# Redesigning a minibinder for a glutaredoxin domain

The target is a bacterial glutaredoxin domain-containing protein.

Target sequence: MKKVKIYTTTTCPYCRMEKDFLDSKKVQYEEVLIDHDTKAAQEMMNLSGQLGVPFTSVTDENGKEATILGFDKREIAYQIGISVD

Starting binder: GVEVAVLYNKKKRKAGVVLRTRSRRLIRRVRRLLERYGLSPRPREEEERLAKYAGPRRLPDGSLFVEFASDKRLYSEEEVERIARELAEVVRSN

Computed backbone of the complex, before any changes:
Amino acid sequence: MKKVKIYTTTTCPYCRMEKDFLDSKKVQYEEVLIDHDTKAAQEMMNLSGQLGVPFTSVTDENGKEATILGFDKREIAYQIGISVD
Amino acid sequence: GVEVAVLYNKKKRKAGVVLRTRSRRLIRRVRRLLERYGLSPRPREEEERLAKYAGPRRLPDGSLFVEFASDKRLYSEEEVERIARELAEVVRSN
């Protein structure tokens, strides 16, 4: 089972679009809000070196992590193992 | 309250600052300080894959949130420590 974490801000349109996509595919994910949680902002900086959202981390069963910057639907779907349609 | 964090990725030598406050004056003072270090509010991008914001956003609780970054400049650990000290002084003196 892959673990999906999405780093967002409260009023982020592209983050809403990504969440809508993931919800439509019934993908479970954890959302962390960097505008309310500076620890989450530091986590994202550690992983990516930047502050742009949405930022998605997908961790497989072996603990291997893949990251996607922005709402890149095809890459997100690929890393999670779902169809884009 | 005021929440501020100086963020640093040592491997990539990338730095950023996040600030949440109700004080527009503090935001202006912090912006002025950080401009000297090449850190500015992130520019807005209109592309579907990534949203970036170039100024304060009002949060539901009434506070304002701002992210400062630089796309091109790399920072040393010493530089980040200096930024943190100067930023703490601006926050303290507001």

Every structure and binding outcome here comes from computation rather than experiment.

## Ala15→Gly

Problem: The binder's Ala15, in strand 2, grazes target Met45. What's the binding verdict on Ala15→Gly?

Solution: Indifferent: no real difference is predicted, so the starting design remains the baseline. Glycine also grazes Met45, suggesting the methyl group adds little.

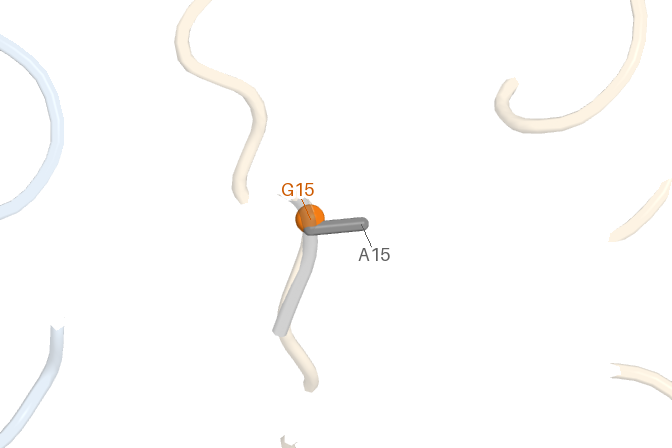
Ala15→Gly, with old in gray and new in orange; target residues, blue in other close-ups, are too distant to draw. Here and below, any dashes link polar atoms that lie close in one sampled model; only those that persist from model to model count as bonds in the text.

## Glu45→Ala, Glu48→Phe, Leu59→Phe

Problem: Loop residue Glu45 has no stable contact, Glu48 (helix 2) brushes target Tyr14 and Phe71, and Leu59 (strand 3) rests against target Asp35. These changes would impair recognition. True?

Solution: True, in the prediction. Phe48 reaches target Pro13 and Phe59 adds target His36, but binder Pro60 leaves target Thr10. New contacts need not improve the fit.

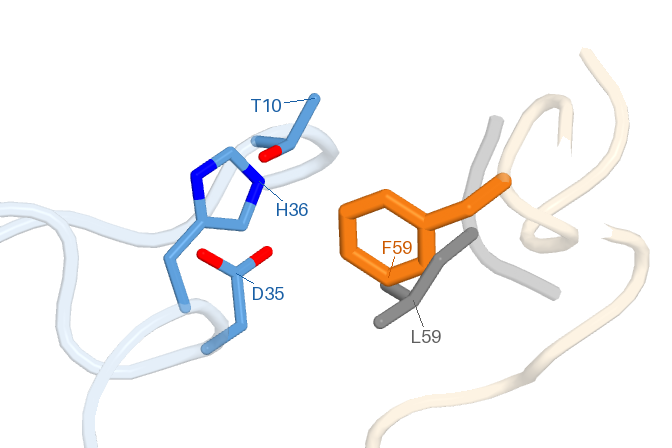
Leu59→Phe beside target Thr10, Asp35 and His36.

## Arg58→Ile, Phe65→Arg

Problem: Arg58 (strand 3) skims target Thr11, and Phe65 (strand 4) lies against target Asp35. After both changes, is binding more or less avid?

Solution: Less avid, as modelled. Ile58 makes no lasting contact. Arg65 hydrogen-bonds to the target backbone at Ile34 and Asp35, while binder Arg20 loses its Asp35 bond, perhaps through competition.

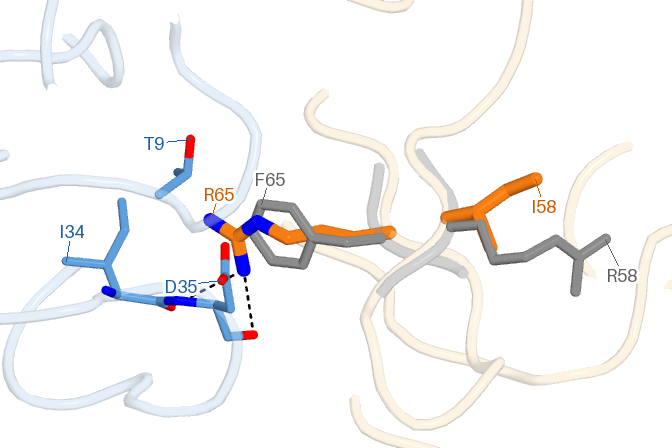
Phe65→Arg and Arg58→Ile near target Thr9, Ile34 and Asp35.

## Lys14→Leu

Problem: Lys14 (strand 2) leans on target Gly49. If built, would the leucine candidate beat the baseline?

Solution: Probably not; it is predicted to fall far short, with no reliable binding arrangement. Lysine's charge or reach may matter beside this target loop.

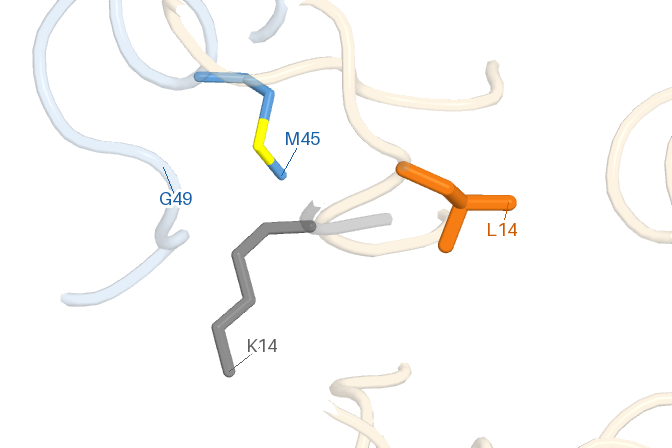
Lys14→Leu, overlaid on the baseline pose, with target Met45 and Gly49.

## Glu48→Ser

Problem: Glu48 only brushes target Tyr14 and Phe71. Quick check on Glu48→Ser: gain, loss, or wash?

Solution: A predicted wash, so the baseline stays. Serine holds no contact, suggesting those light touches are dispensable.

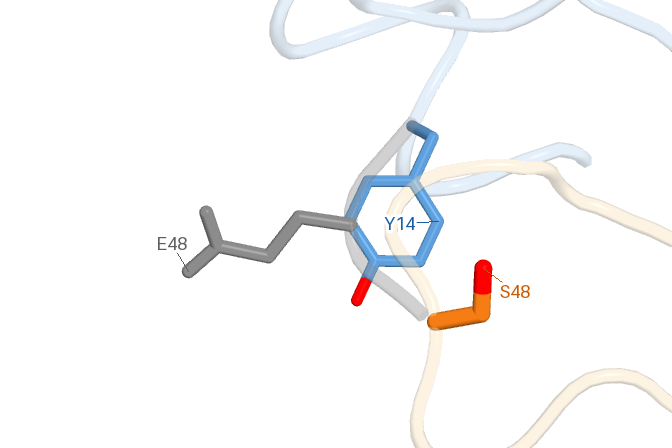
Glu48→Ser near target Tyr14, with the old binder overlaid on the new pose.

## Arg49→Ile

Problem: Arg49 (helix 2) lies along target Gly70, Phe71 and Asp72, sharing a backbone hydrogen bond with Phe71 and a salt bridge with Asp72. What's the verdict on isoleucine?

Solution: Indifferent: computed binding holds steady, and arginine stays. Ile49 merely grazes target Tyr14, so the contacts don't explain this tolerance.

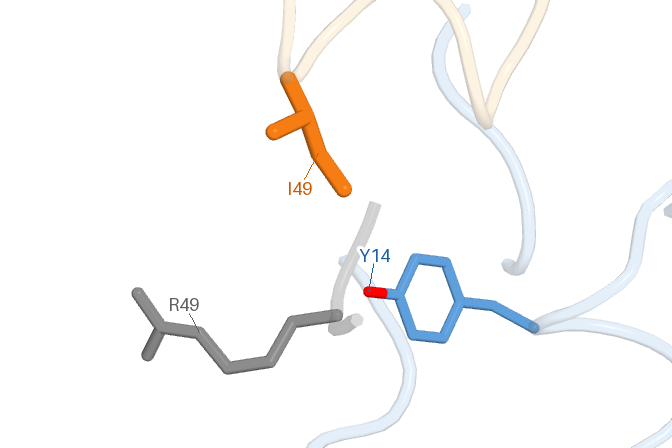
Arg49→Ile near target Tyr14, with the old binder overlaid on the new pose.

## Val17→Trp, Arg20→Lys, Phe65→Tyr

Problem: In strand 2, Val17 skims target Leu51 and Arg20 hydrogen-bonds to target Asp35's backbone. Phe65 also meets Asp35. These changes would impair recognition. True?

Solution: True; predicted recognition suffers severely, and no dependable pose emerges. Tryptophan's bulk or the loss of arginine's bond could be responsible.

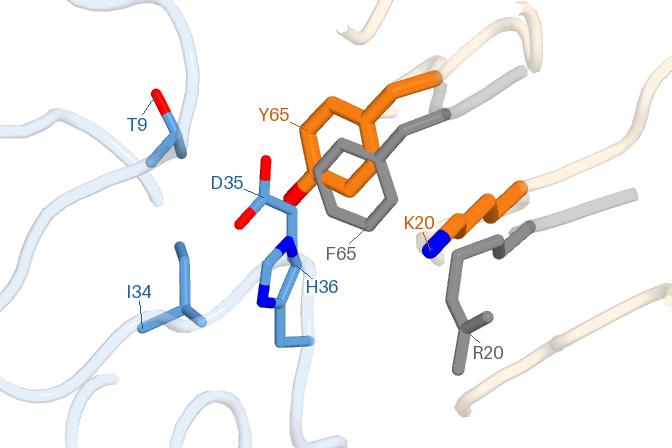
Phe65→Tyr and Arg20→Lys near target Ile34, Asp35 and His36.

## Glu46→Pro, Arg57→Gln

Problem: Loop residue Glu46 grazes target Tyr14, and Arg57 (strand 3) brushes target Thr9, Thr11 and Asp35. After both changes, is binding more or less avid?

Solution: More avid, by prediction, and this becomes the baseline. Pro46 has no stable contact, Gln57 skims Thr11, and binder Ala51 gains target Cys12. Proline may stiffen the loop, though neither change is isolated.

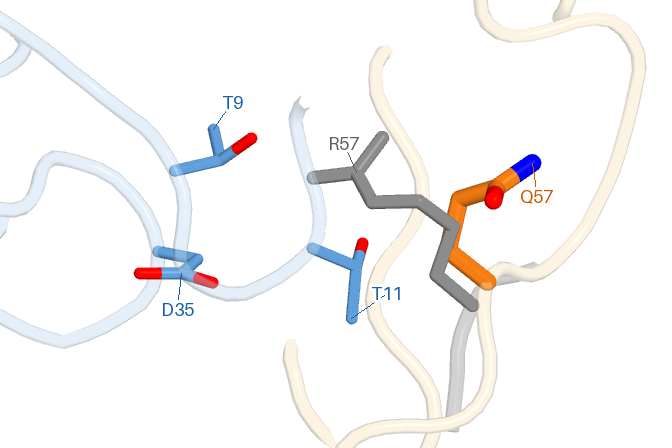
Arg57→Gln beside target Thr9, Thr11 and Asp35.

## Tyr8→Arg, Lys14→Ile

Problem: Tyr8 (strand 1) hydrogen-bonds through its backbone to target Gln42, and Lys14 meets target Gly49. Would this candidate, once built, beat the baseline?

Solution: Probably not; expected binding is far weaker, with no trustworthy pose. This echoes Lys14→Leu, although Arg8 may contribute.

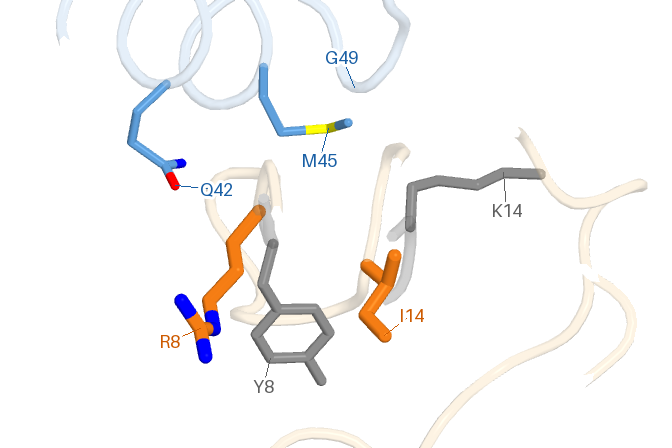
Tyr8→Arg and Lys14→Ile, overlaid on the baseline pose, with target Gln42, Met45 and Gly49.

## Leu7→Arg, Asp61→Ala, Phe65→Ala

Problem: Leu7 (strand 1) nestles against target Ala41, Gln42 and Met45. Loop residue Asp61 grazes target His36, and Phe65 covers target Ile34 and Asp35. Gain, loss, or wash?

Solution: A large predicted loss, with the binder's placement uncertain. Arginine plausibly brings charge to a largely nonpolar helix face, while Ala65 removes packing surface.

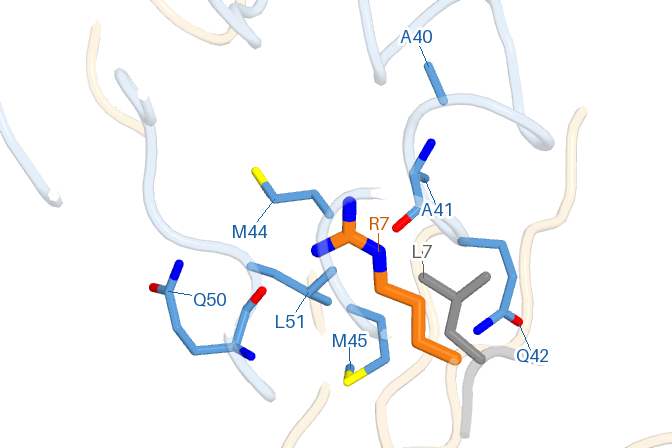
Leu7→Arg, overlaid on the baseline pose, with target Ala41, Gln42, Met45 and Leu51.

## Arg49→Ile, alongside Pro46 and Gln57

Problem: Arg49 now touches target Tyr14 and Phe71, keeping its backbone bond to Phe71. What's the verdict on isoleucine here?

Solution: Unfavorable: weaker predicted binding. Ile49 disengages, the pose shifts, and binder Leu50 leaves target Gly52 and Val53. The cost of this change apparently depends on the surrounding sequence.

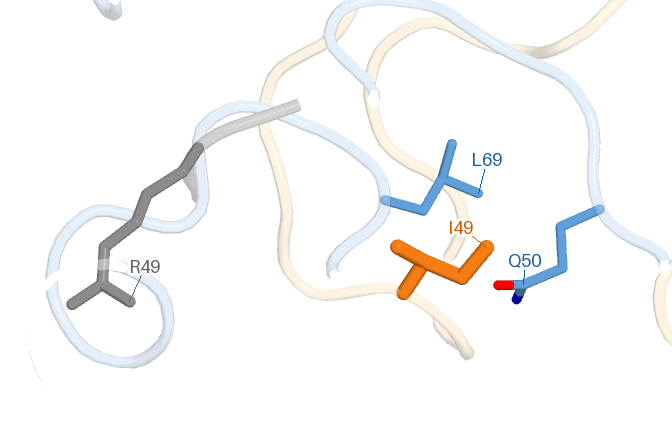
Arg49→Ile near target Gln50 and Leu69, with the old binder overlaid on the new pose.

## Lys14→Glu, Phe65→Tyr

Problem: Lys14 meets target Gly49, and Phe65 covers target Ile34 and Asp35. These changes would impair recognition. True?

Solution: True, and heavily so in the model. Glu14 still meets Gly49, but Tyr65 loses Ile34 and binder Arg49 releases target Phe71. Either the reversed charge or the added hydroxyl might be the cause.

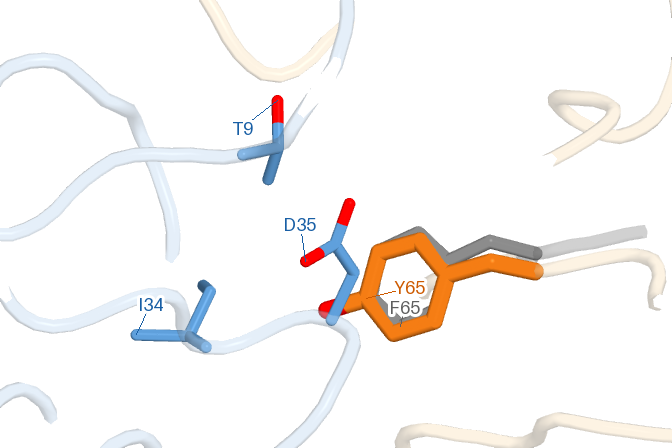
Phe65→Tyr beside target Thr9, Ile34 and Asp35.

## Leu7→Thr, Leu50→Tyr

Problem: Leu7 sits against target Ala41, Gln42 and Met45, and Leu50 (helix 2) against target Gly52, Val53, Leu69 and Gly70. Does this candidate bind more or less avidly?

Solution: Far less avidly, the model suggests. Thr7 keeps leucine's partners, whereas Tyr50 holds none. Its ring may fit that nonpolar patch poorly, though threonine could also cost something.

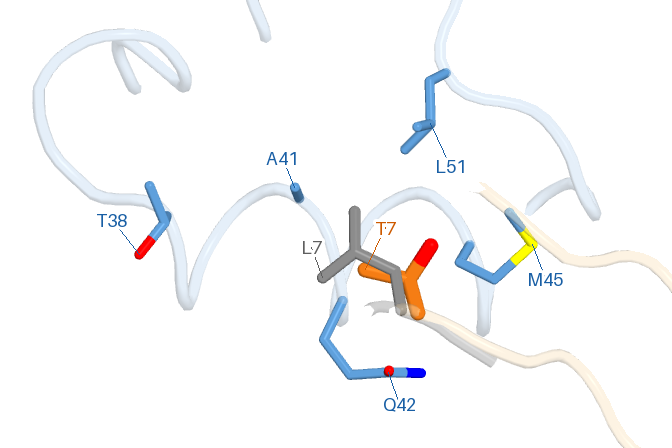
Leu7→Thr beside target Ala41, Gln42 and Met45.

## Arg44→Pro, Glu45→Phe, Glu67→Met

Problem: Loop residue Arg44 touches target Leu51 and hydrogen-bonds to its backbone. Glu45 lacks a stable contact, and Glu67 (strand 4) also touches Leu51. If built, would this candidate beat the baseline?

Solution: Most likely, yes; predicted binding improves, and all three changes carry forward. Pro44 and Phe45 graze target Val53, and binder Pro46 reaches target Leu69. Met67 plausibly suits nonpolar Leu51 better than glutamate does, but the credit belongs to the set.

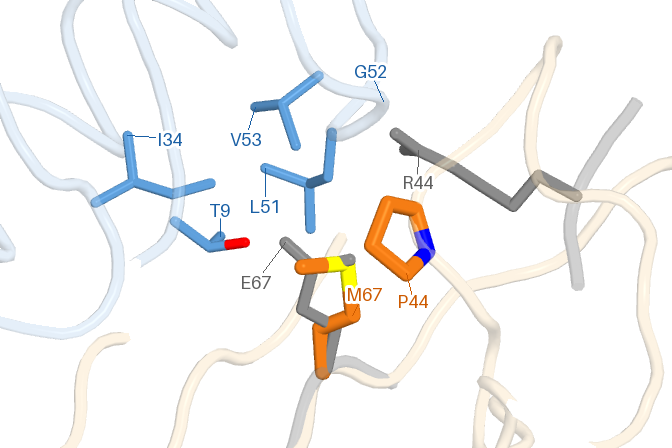
Arg44→Pro and Glu67→Met near target Leu51, Gly52 and Val53, with the old binder overlaid on the new pose.

## Gln57→Ala

Problem: Gln57 only skims target Thr11. Quick check on alanine: gain, loss, or wash?

Solution: A computed loss. Ala57 still skims Thr11, but binder Lys12 loses its bond to target Ser48, and binder Glu48 leaves target Tyr14. The local contacts don't explain why.

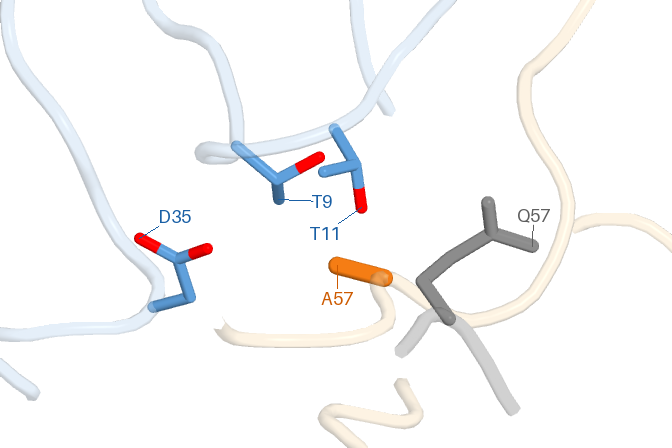
Gln57→Ala near target Thr9, Thr11 and Asp35, with the old binder overlaid on the new pose.

## Val18→Tyr, Glu47→Gln, Glu48→Gly

Problem: Val18 (strand 2) meets target Ala41. Loop residue Glu47 touches target Tyr14 and Gly70 and bonds to target Phe71's backbone, while Glu48 rests on Tyr14. What's the verdict?

Solution: Unfavorable: much weaker predicted binding, although Tyr18 hydrogen-bonds to target Thr38 and Gln47 keeps glutamate's partners. Binder Leu59 and Phe65 lose target Asp35 and Ile34, respectively. Tyrosine may wedge the surfaces apart, or glycine may loosen helix 2.

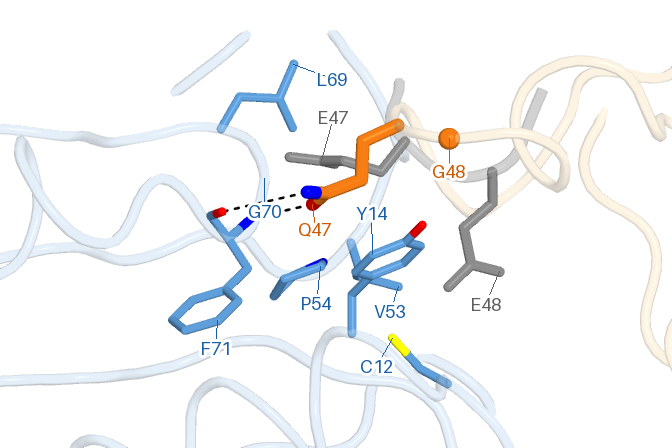
Glu47→Gln and Glu48→Gly near target Tyr14, Gly70 and Phe71.

## Phe45→Tyr, Glu48→Tyr, Phe65→Tyr

Problem: Phe45 grazes target Val53, Glu48 meets target Tyr14, and Phe65 covers target Ile34 and Asp35. Three tyrosines would impair recognition. True?

Solution: True, as computed. Tyr45 reaches target Cys12 and Pro13, but Tyr48 disengages and Tyr65 again loses Ile34. Those losses may outweigh the gain.

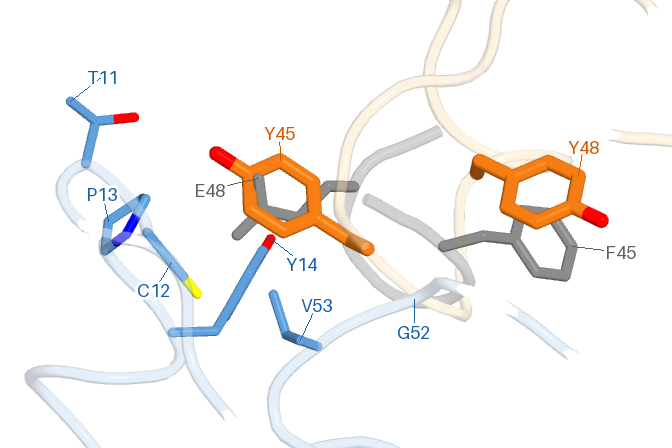
Phe45→Tyr and Glu48→Tyr near target Cys12, Pro13 and Tyr14.

## Pro46→Trp

Problem: Loop residue Pro46 rests on target Leu69. After Pro46→Trp, is binding more or less avid?

Solution: More avid, by prediction, and the change is kept. Trp46 spreads over target Gln50, Leu51, Gly52, Val53, Leu69 and Gly70. It hydrogen-bonds to the target backbone at Gly52 and Pro54, and pairs backbones with Val53. The broad indole probably suits a nonpolar surface where glycines leave the backbone accessible.

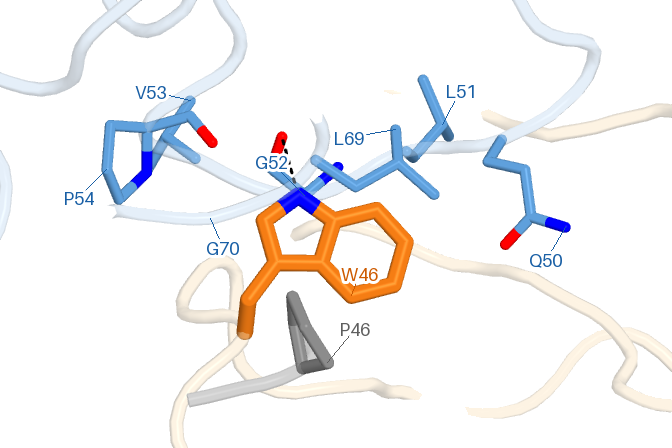
Pro46→Trp among target Leu51, Gly52, Val53, Pro54 and Leu69.

## What the target wants

The best design carries Arg44→Pro, Glu45→Phe, Glu46→Trp, Arg57→Gln and Glu67→Met. It is predicted to bind far better than the start, with a confidently modelled interface.

Final binder: GVEVAVLYNKKKRKAGVVLRTRSRRLIRRVRRLLERYGLSPRPPFWEERLAKYAGPQRLPDGSLFVMFASDKRLYSEEEVERIARELAEVVRSN

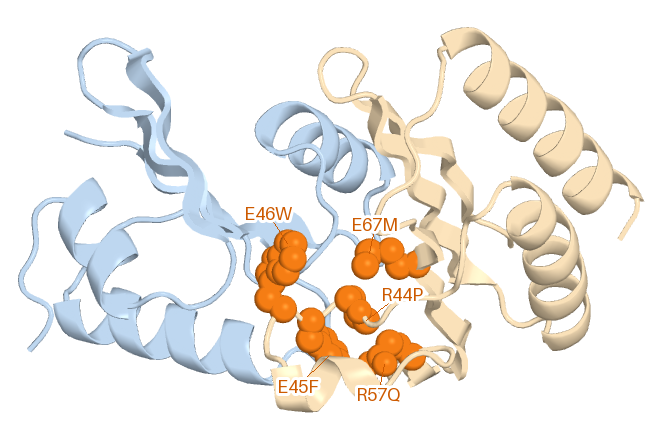
The final complex, with the target pale blue, the binder pale orange and changed side chains as orange spheres.

The predictions favor a nonpolar, aromatic binder loop: Trp46 across the target's Val53 and Leu69 patch, Phe45 against target Thr11 to Pro13, and Pro44 pairing backbones with Val53. Hydrophobic strand residues support it, with Leu7 on the target helix around Met45, Met67 on target Leu51, and Phe65 on target Ile34 and Asp35. Among polar binder residues, they favor keeping Lys14 beside target Gly49, Gln57 over alanine, and probably Arg20's bond to the target backbone.

They argue against hydrophobic or acidic replacements for binder Lys14. Replacing binder Leu7 or Phe65 also looks risky, although those changes only appear in combinations. Extra hydrogen bonds seem a poor trade when established contacts are lost.